Predicted determinants of minibinder recognition on a D-alanyl-D-alanine carboxypeptidase

The target was D-alanyl-D-alanine carboxypeptidase from a Cytophagales bacterium, possibly one domain of the full protein: MNRQQFLLGFLTIPFYKHFLHETSDELLVLTGKKSPVLHNGLQFSASKAFAAMKKEAHASGIHLHIASAYRSYFRQLSIWNGKYERYRNQGLKGLELIHKINEFSAIPGTSRHHWGTDADVLDLAAMQPKNPLFAPHYVNSGGVYNKLYDWMSKNAPRFDFYETYTKDLTRTGFQFEPWHYSYLPIATEYLAKYNKNISLVNILSPELKGKDLLDEPYFRRYLQKYINGINTKLL

The starting binder was a 74-residue helical minibinder: MSMKELIRQLIQDLIAIRERIVEEAKRSGDGEAADSLQIKLNKLQFLEAKLDDPDVQEDDLEDIMERLMDAILD

Predicted structure:
Amino acid sequence: MNRQQFLLGFLTIPFYKHFLHETSDELLVLTGKKSPVLHNGLQFSASKAFAAMKKEAHASGIHLHIASAYRSYFRQLSIWNGKYERYRNQGLKGLELIHKINEFSAIPGTSRHHWGTDADVLDLAAMQPKNPLFAPHYVNSGGVYNKLYDWMSKNAPRFDFYETYTKDLTRTGFQFEPWHYSYLPIATEYLAKYNKNISLVNILSPELKGKDLLDEPYFRRYLQKYINGINTKLL
Amino acid sequence: MSMKELIRQLIQDLIAIRERIVEEAKRSGDGEAADSLQIKLNKLQFLEAKLDDPDVQEDDLEDIMERLMDAILD
């Protein structure tokens, strides 16, 4: 090693550590263990687009409202573990239990809500249902969110929001969620990075119930089926 | 009384108050005011439904309280 090579090596060590730290932060954001910068639960450009969409929806008598947007890893873990214990107490076991949770809930660390690009929406101009607040049949003719869903289907793409878990029968993954919309410009970038960089080790924690049923082959099939089983516009 | 029960009681009290205000606006013939007040009532109904979700967690209670305070100040 000549003097110049030694000096360059010495000068690049801090840069290499800084780069590794930034890569680690990227993985933490992708899995919801660190928040991106948020405005009303969305990243800035998504929040700005949502506000414009809300203003236009209002002119049509639709009072668009975010029920849920950003969700941390730890919030999703609490939801997951709560459902896990509830279904276990009902007698479900093994992968049957995991699949029951997965009907509408992502494994912690795999939710698009972690990115600040996705929102569950409702219409405050309608009577609000409960138990549950959201159900696919609410958007059917005569349902409380029928007008909302019709408007969103026609207009949301003009604001770069797309229905994530569509009614398309050829789609794999989570069931139809007419309330769930994704902001395409950021969400597609995050999905590409997610698919490239995230493995099972990145989403595990000591507190994750059911983790012993998860291995890397299972996790890869889960990602393909559920995380990539979305509206093809968002791939 | 738990935090969840305190929040529920506050929401229900506010719903009752706003129901009376909506009815007063309808009786006085002010349809635009009645519609506007109905939207605010529907928001309280949304918060009640969110609180009654069996998957509700402690940080959900904080979010509901923040949204409730915003609704009161509105």
């Amino acid at each position: 090693m000549n003097r110049q090579q030694f000096l360059l090596g010495f000068l690049t060590i801090p840069f290499y550590k800084h780069f590794l730290h930034e890569t680690s932060d990227e993985l933490l954001v992708l899995t919801g263990k660190k928040s991106p910068v948020l405005h009303n639960g969305l990243q800035f450009s998504a929040s700005k687009a949502f506000a414009a969409m809300k203003k236009e929806a209002h002119a049509s008598g639709i009072h668009l409202h975010i029920a849920s947007a950003y969700r941390s890893y730890f919030r999703q873990l609490s939801i997951w573990n709560g459902k896990y214990e509830r279904y276990r107490n009902q007698g479900l076991k093994g992968l049957e239990l995991i699949h029951k949770i997965n009907e509408f809930s992502a494994i912690p660390g795999t939710s698009r809500h972690h990115w600040g690009t996705d929102a569950d929406v409702l219409d405050l101009a309608a009577m609000q249902p409960k138990n549950p607040l959201f159900a696919p049949h609410y958007v059917n003719s005569g349902g409380v969110y029928n007008k909302l869903y019709d408007w969103m289907s026609k207009n949301a793409p003009r604001f770069d929001f797309y229905e994530t878990y569509t009614k398309d029968l050829t789609r794999t993954g989570f069931q139809f969620e007419p309330w769930h919309y994704s902001y395409l410009p950021i969400a597609t970038e995050y999905l590409a990075k997610y698919n490239k960089n995230i493995s099972l080790v990145n989403i595990l924690s000591p507190e994750l119930k059911g983790k012993d049923l998860l291995d890397e082959p299972y996790f890869r099939r889960y990602l393909q089926k559920y995380i990539n089983g979305i509206n093809t516009k968002l791939l | 009384m738990s935090m969840k029960e305190l929040i529920r009681q506050l929401i229900q009290d506010l719903i009752a108050i706003r129901e009376r205000i909506v009815e007063e606006a309808k009786r006085s013939g002010d349809g635009e005011a009645a519609d506007s007040l109905q939207i605010k009532l529907n928001k309280l109904q949304f918060l009640e439904a969110k609180l009654d979700d069996p998957d509700v967690q402690e940080d959900d209670l904080e979010d509901i309280m923040e949204r409730l305070m915003d609704a009161i100040l509105d």

R75 of the target stood out at this site because it belonged to a basic group, with R71, K83 and R86, that offered positive charge to any binder. Beside this group lay a different surface: the strand residues H65, A67 and L122, and a loop carrying L124, Q128, K130 and L133. In the starting model, the binder's second helix covered the strands and this loop, while the loop after that helix placed D55 and D60 against the basic group. The third helix added R67, which hydrogen-bonded to target H65 and to the backbone of I66 and A67. All structures and binding outcomes described here were computed from predicted interfaces, and none has been measured.

1. The first variant carried E19K and E23A on the binder's first helix and E58H in the loop after the second. It was predicted to bind more tightly than the starting design, and it became the running best. None of the three positions had a steady contact with the target before or after the change. The only gain was at a neighbor, binder Q57, which now packed against target R75 as well as S78. The contacts did not explain the improvement, and none of the three changes could be credited separately.

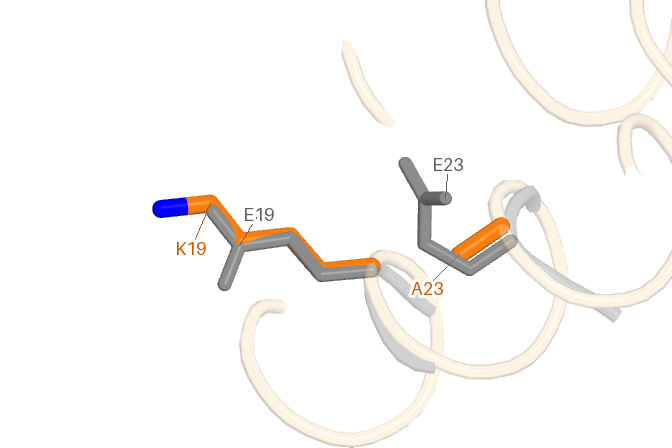
Close-up of E19K and E23A, with old side chains in gray and new ones in orange; no residue of the target, shown in blue in these close-ups, is near enough to be drawn. The close-ups each come from a single predicted structure, whose polar contacts are dashed; the description keeps to bonds found in a majority of the models.

2. The next variant combined N42L and F46N on the second helix with D55Y in the following loop. It was predicted to bind far more weakly than the running best, which was retained. N42 had hydrogen-bonded through its side chain to the backbone of target L124 and A126. F46 had packed against H65, A67, L122, Q128 and L133, and D55 had formed salt bridges with K83 and R86. The variant's position on the target was not predicted with confidence, so no new contacts could be assigned. A likely reason is mismatched polarity: leucine cannot hydrogen-bond through its side chain, and asparagine is a poor substitute for a large aromatic ring among nonpolar neighbors.

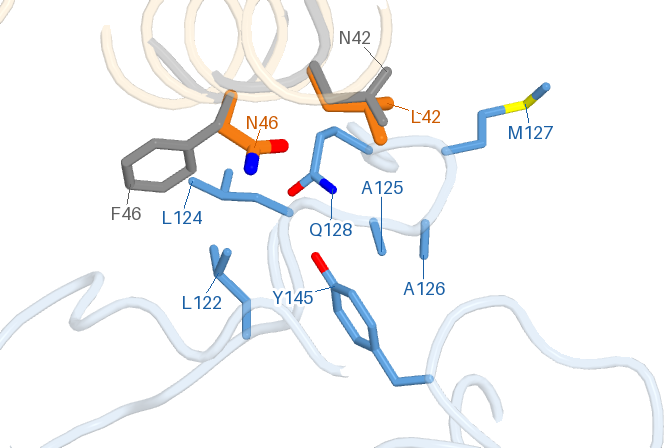
Close-up of F46N and N42L, with the variant laid onto the earlier design's pose, near target residues L122, L124, A125, A126, M127, Q128 and Y145.

3. I39V, Q45E and A49P, all on the second helix, made up the third variant. It too was predicted to bind far more weakly, and the running best stood. I39 had packed against target H63, L124 and A125, and A49 against K130, whereas Q45 had only grazed Q128. No reliable docked arrangement emerged for the altered binder. Proline commonly disrupts a helix, so A49P may have disturbed the segment that carried most of these contacts, but the other two changes could not be excluded.

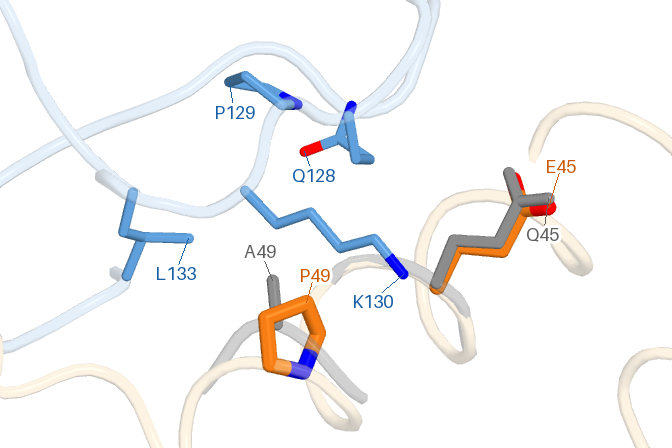
Close-up of A49P and Q45E, with the variant laid onto the earlier design's pose, near target residues Q128, P129, K130 and L133.

4. The fourth variant brought together F46R on the second helix, Q57L in the loop and R67Y on the third helix. Compared with the running best, it was predicted to bind far more weakly and was not carried forward. F46 had filled the surface formed by target H65, A67, L122, Q128 and L133. Q57 had packed against R75 and S78, and R67 had supplied its hydrogen bonds to H65, I66 and A67. The model gave no dependable placement for the variant. F46R probably put a charge where the target offered mainly nonpolar surface, although three contact positions had changed at once.

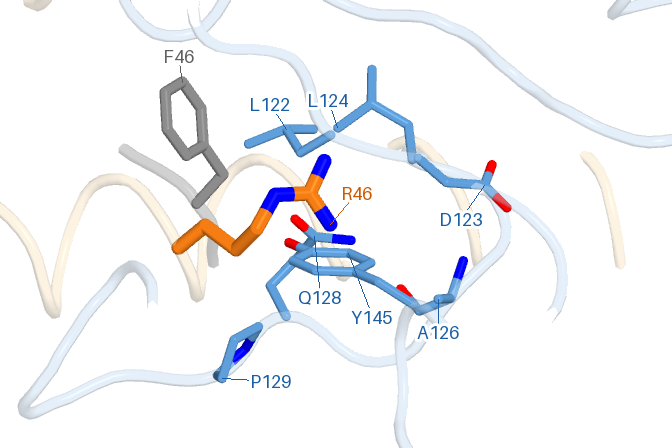
Close-up of F46R, with the variant laid onto the earlier design's pose, near target residues L122, D123, L124, A126, Q128, P129 and Y145.

5. I39M and K43D on the second helix were then joined with D60W in the loop. This variant was predicted to bind far more weakly, leaving the running best unchanged. Before the changes, I39 had packed against target H63, L124 and A125, K43 had packed against L124, and D60 had paired its negative charge with R75. How the variant would sit on the target remained uncertain. Tryptophan could not replace the salt bridge to R75, which may have contributed to the loss, but the separate effects of I39M and K43D were unknown.

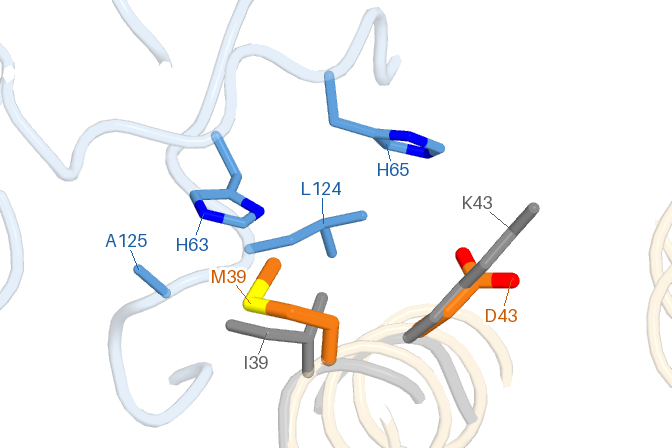
Close-up of I39M and K43D near target residues H63, H65, L124 and A125.

6. A49S on the second helix was tested with D55A and D60G in the loop. The outcome was again a large loss: the variant was predicted to bind far more weakly than the running best. A49 had packed against target K130, D55 had bridged to K83 and R86, and D60 had bridged to R75. The prediction did not converge on a trustworthy interface afterward. The simplest inference is that removing two acids from a loop facing basic residues cost favorable charge pairing, with A49S as a further, unresolved factor.

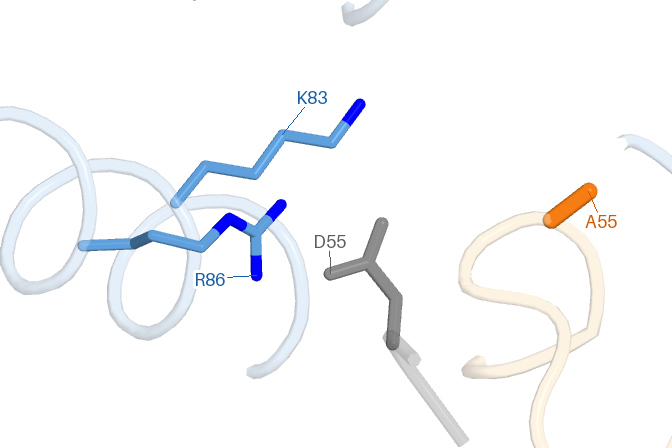
Close-up of D55A, with the variant laid onto the earlier design's pose, near target residues K83 and R86.

7. The seventh variant changed the same three positions differently, as A49R, D55N and D60E. It was predicted to bind far more weakly, so the running best was kept. The original contacts were those just described: A49 with K130, D55 with K83 and R86, and D60 with R75. Here D60E preserved the negative charge, yet the complex still could not be placed confidently. One possible reason is that A49R brought a positive charge toward the positively charged K130, while D55N gave up an acid. The result did not show whether glutamate alone would have been tolerated at position 60.

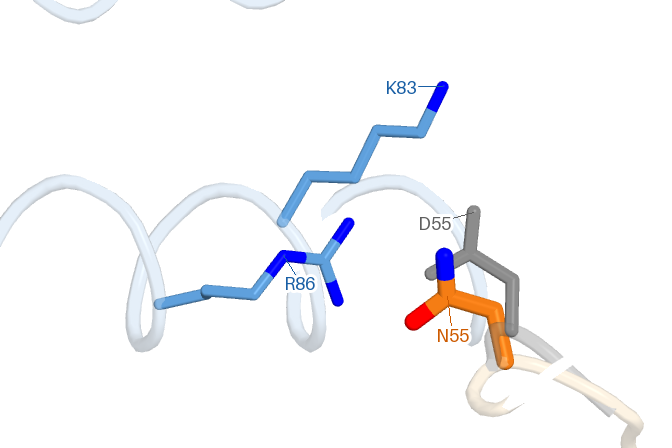
Close-up of D55N, with the variant laid onto the earlier design's pose, near target residues K83 and R86.

8. I39L on the second helix, D60H in the loop and R67T on the third helix formed the eighth variant. It was predicted to bind far more weakly than the running best, but this time its contacts could be compared. L39 still packed against target H63 and A125 but lost L124. H60 hydrogen-bonded to R75 and packed against it, without the former salt bridge. T67 made no steady contact, so the hydrogen bonds of R67 to H65, I66 and A67 disappeared. Q57 also lost its packing against R75. Threonine's shorter, uncharged side chain probably could not replace the arginine, though the variant did not isolate that effect.

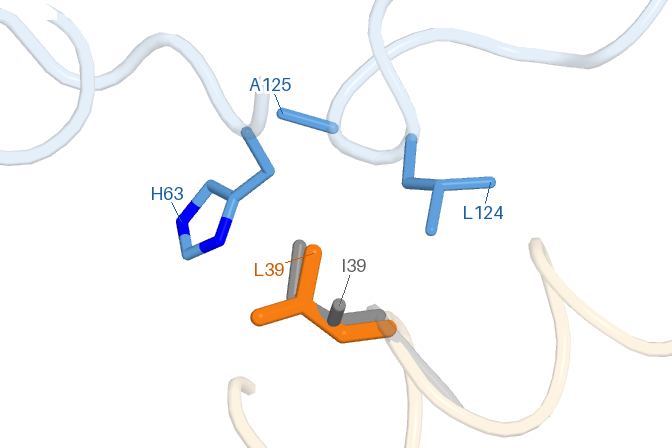
Close-up of I39L near target residues H63, L124 and A125.

9. D35Y near the start of the second helix was combined with Q57E and D59L in the loop. The variant was predicted to bind more tightly and replaced the running best. Y35 came only marginally near target H58, G61 and A125. E57 exchanged Q57's packing against R75 and S78 for a salt bridge with R71, a hydrogen bond to S105 and packing against I79 and S105. L59 gained a hydrogen bond from its backbone to R75. The negative charge of E57 plausibly suited the basic surroundings, but D35Y and D59L may also have contributed.

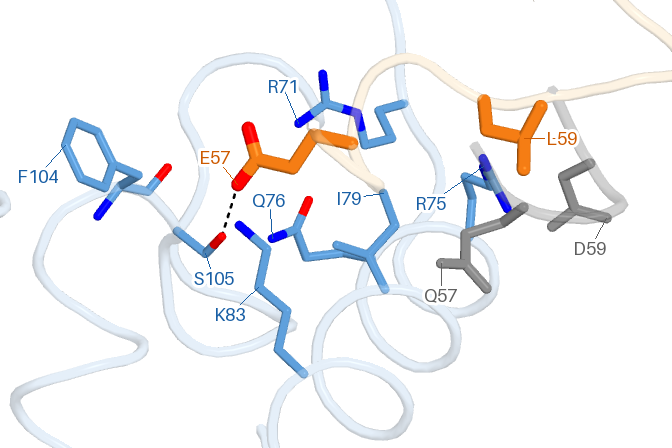
Close-up of Q57E and D59L, with the old binder laid onto the new pose, near target residues R71, R75, Q76, I79, K83, F104 and S105.

10. The next variant contained A49V on the second helix, D53E at the beginning of the loop and R67M on the third helix. It was predicted to bind far more weakly, and the running best from the previous comparison remained. V49 kept the packing against target K130 and added L133. E53 retained both the hydrogen bond to the backbone of L133 and the packing against that residue. Binder H58 gained packing against S78. In contrast, M67 lost every steady contact that R67 had made with H65, I66 and A67. Methionine's inability to replace those polar contacts is the likeliest explanation, although the changes were not tested separately.

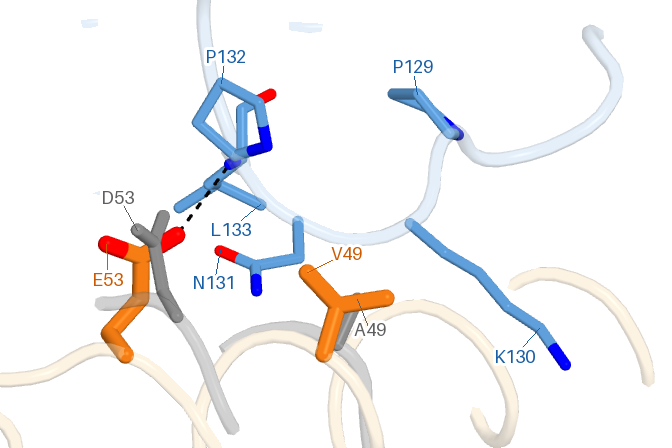
Close-up of A49V and D53E near target residues P129, K130, N131, P132 and L133.

11. I17H on the first helix was paired with K43F and K50A on the second. This variant was predicted to bind more tightly and became the running best. Position 17 made no steady contact before or after the change. K43 had packed against target L124, whereas F43 packed against both H65 and L124. K50 had hydrogen-bonded to the backbone of A67 and packed against L133; A50 kept only the packing. Binder H58 also gained a hydrogen bond to D120 and packing against it. The larger aromatic surface of F43 may have helped, but the benefit could not be assigned to that change alone.

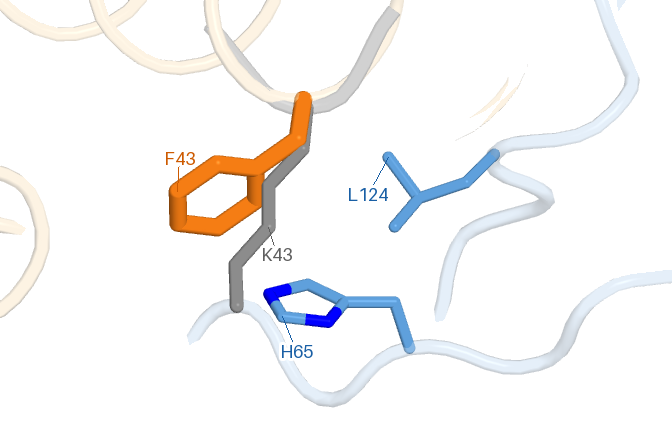
Close-up of K43F near target residues H65 and L124.

12. F46R and A49K on the second helix were combined with D53P at the start of the loop. The variant was predicted to bind far more weakly than the running best and was set aside. F46 had packed against target H65, A67, L122, Q128 and L133, A49 against K130, and D53 had hydrogen-bonded to the backbone of L133. The new interface was too uncertain to interpret. Replacing F46 with a charged residue again probably suited the nonpolar surface poorly, while A49K and D53P left the cause shared.

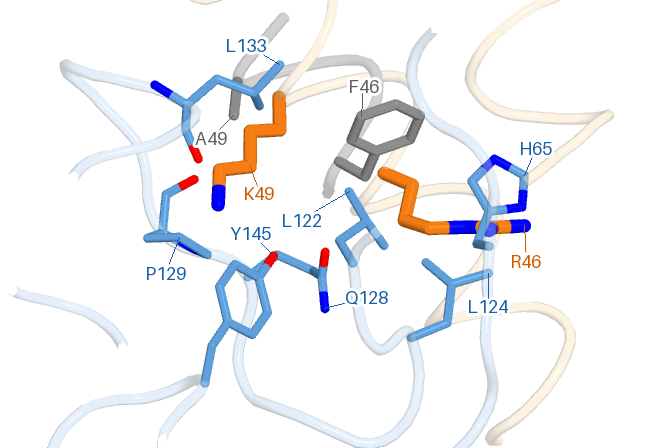
Close-up of F46R and A49K, with the variant laid onto the earlier design's pose, near target residues H65, L122, L124, Q128, P129, L133 and Y145.

13. F46L on the second helix, V56A in the loop and R67F on the third helix came next. Together they were predicted to bind far more weakly, and the running best did not change. L46 packed only against target L122, having lost H65, A67, Q128 and L133. A56 preserved the backbone hydrogen bond to R75, but F67 made no steady contact. D53 also lost its contacts with L133, and E57 its hydrogen bond to S105. Leucine's smaller, non-aromatic side chain probably covered less of the surface than F46 had, while the loss of R67 remained an equally plausible contributor.

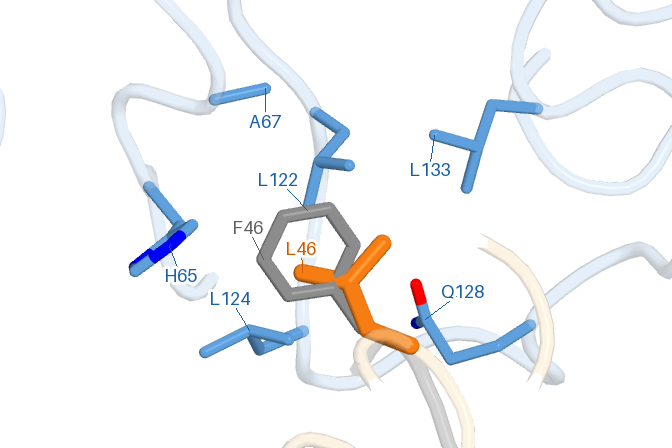
Close-up of F46L near target residues H65, A67, L122, L124, Q128 and L133.

14. F43T and F46S on the second helix were tried with E57W in the loop. The variant was predicted to bind far more weakly than the running best. F43 had packed against target H65 and L124, and F46 against the broader surface around L122. E57 had formed a salt bridge with K83 and a hydrogen bond to S105, along with a backbone hydrogen bond to R71. No secure binding arrangement was predicted after the changes. Losing two aromatic side chains likely reduced nonpolar contact, but the loss of E57's charge was not separated from that effect.

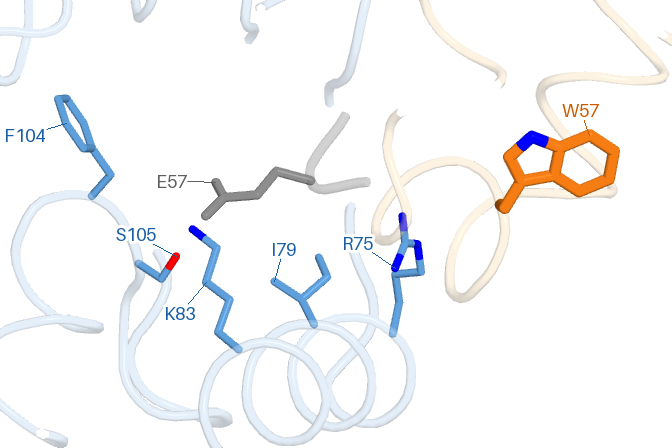
Close-up of E57W, with the variant laid onto the earlier design's pose, near target residues R75, I79, K83, F104 and S105.

15. The loop changes H58N, L59V and D60Y were examined together. This variant was predicted to bind more weakly, a plain loss rather than a large one, and it did not displace the running best. N58 kept a hydrogen bond to target D120 and gained one from its backbone to S68, but lost H58's packing against D120, L133 and F134. V59 gained a backbone hydrogen bond to R75, while V56 lost its own. Y60 still packed against R75 without the salt bridge. The absence of an acid at position 60 may have weakened the interface, though the smaller side chain at position 58 could also have mattered.

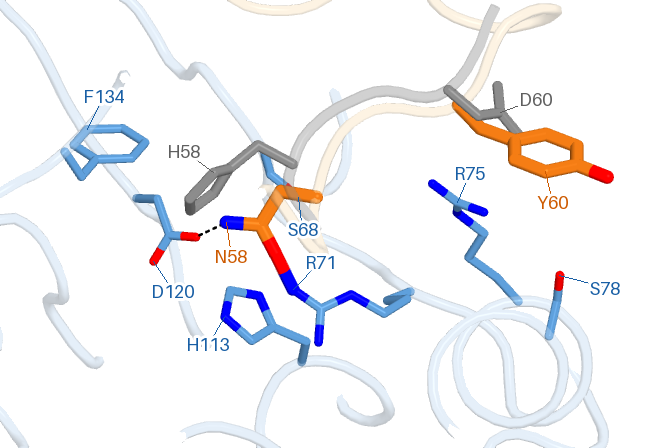
Close-up of H58N and D60Y near target residues S68, R71, R75, S78, H113, D120 and F134.

The overall best was the variant with I17H, K43F and K50A, which also retained E19K, E23A, E58H, D35Y, Q57E and D59L from the earlier improvements. It was predicted to bind far more tightly than the starting design, with a confidently modeled interface: MSMKELIRQLIQDLIAHRKRIVAEAKRSGDGEAAYSLQIKLNFLQFLEAALDDPDVEHLDLEDIMERLMDAILD

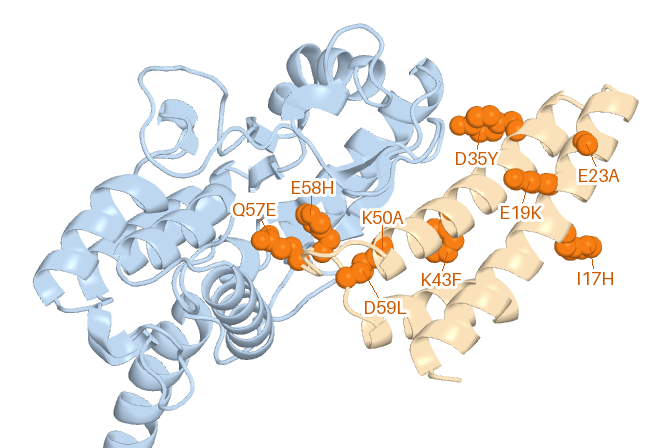
The whole final complex, with the target in pale blue, the binder in pale orange and the side chains that differ from the start as orange spheres.

For this target, the predictions favored a binder that matched two different surfaces. On the second helix, position 46 appeared to need a large aromatic side chain against H65, A67, L122, Q128 and L133: asparagine, arginine, serine and leucine all occurred in much weaker variants. Phenylalanine at 43 was favored beside H65 and L124, while I39 and N42 were best kept for their nonpolar packing and backbone recognition, respectively. A49 was the safest choice beside K130, although valine preserved that contact and was never tested alone.

In the loop, the predictions favored acids at 55, 57 and 60 facing the target's basic group, with histidine at 58 near D120. Glutamate at 60 remained unresolved because its variant also changed positions 49 and 55. On the third helix, R67 was worth preserving: tyrosine, threonine, methionine and phenylalanine all accompanied large losses, and the three with comparable contacts lost its hydrogen bonds. The predictions therefore advised against placing charge or small polar groups at 46, removing the loop acids, or replacing R67 with an uncharged residue. Because the changes were made in groups, these remained preferences for the whole interface, not measured contributions of single residues.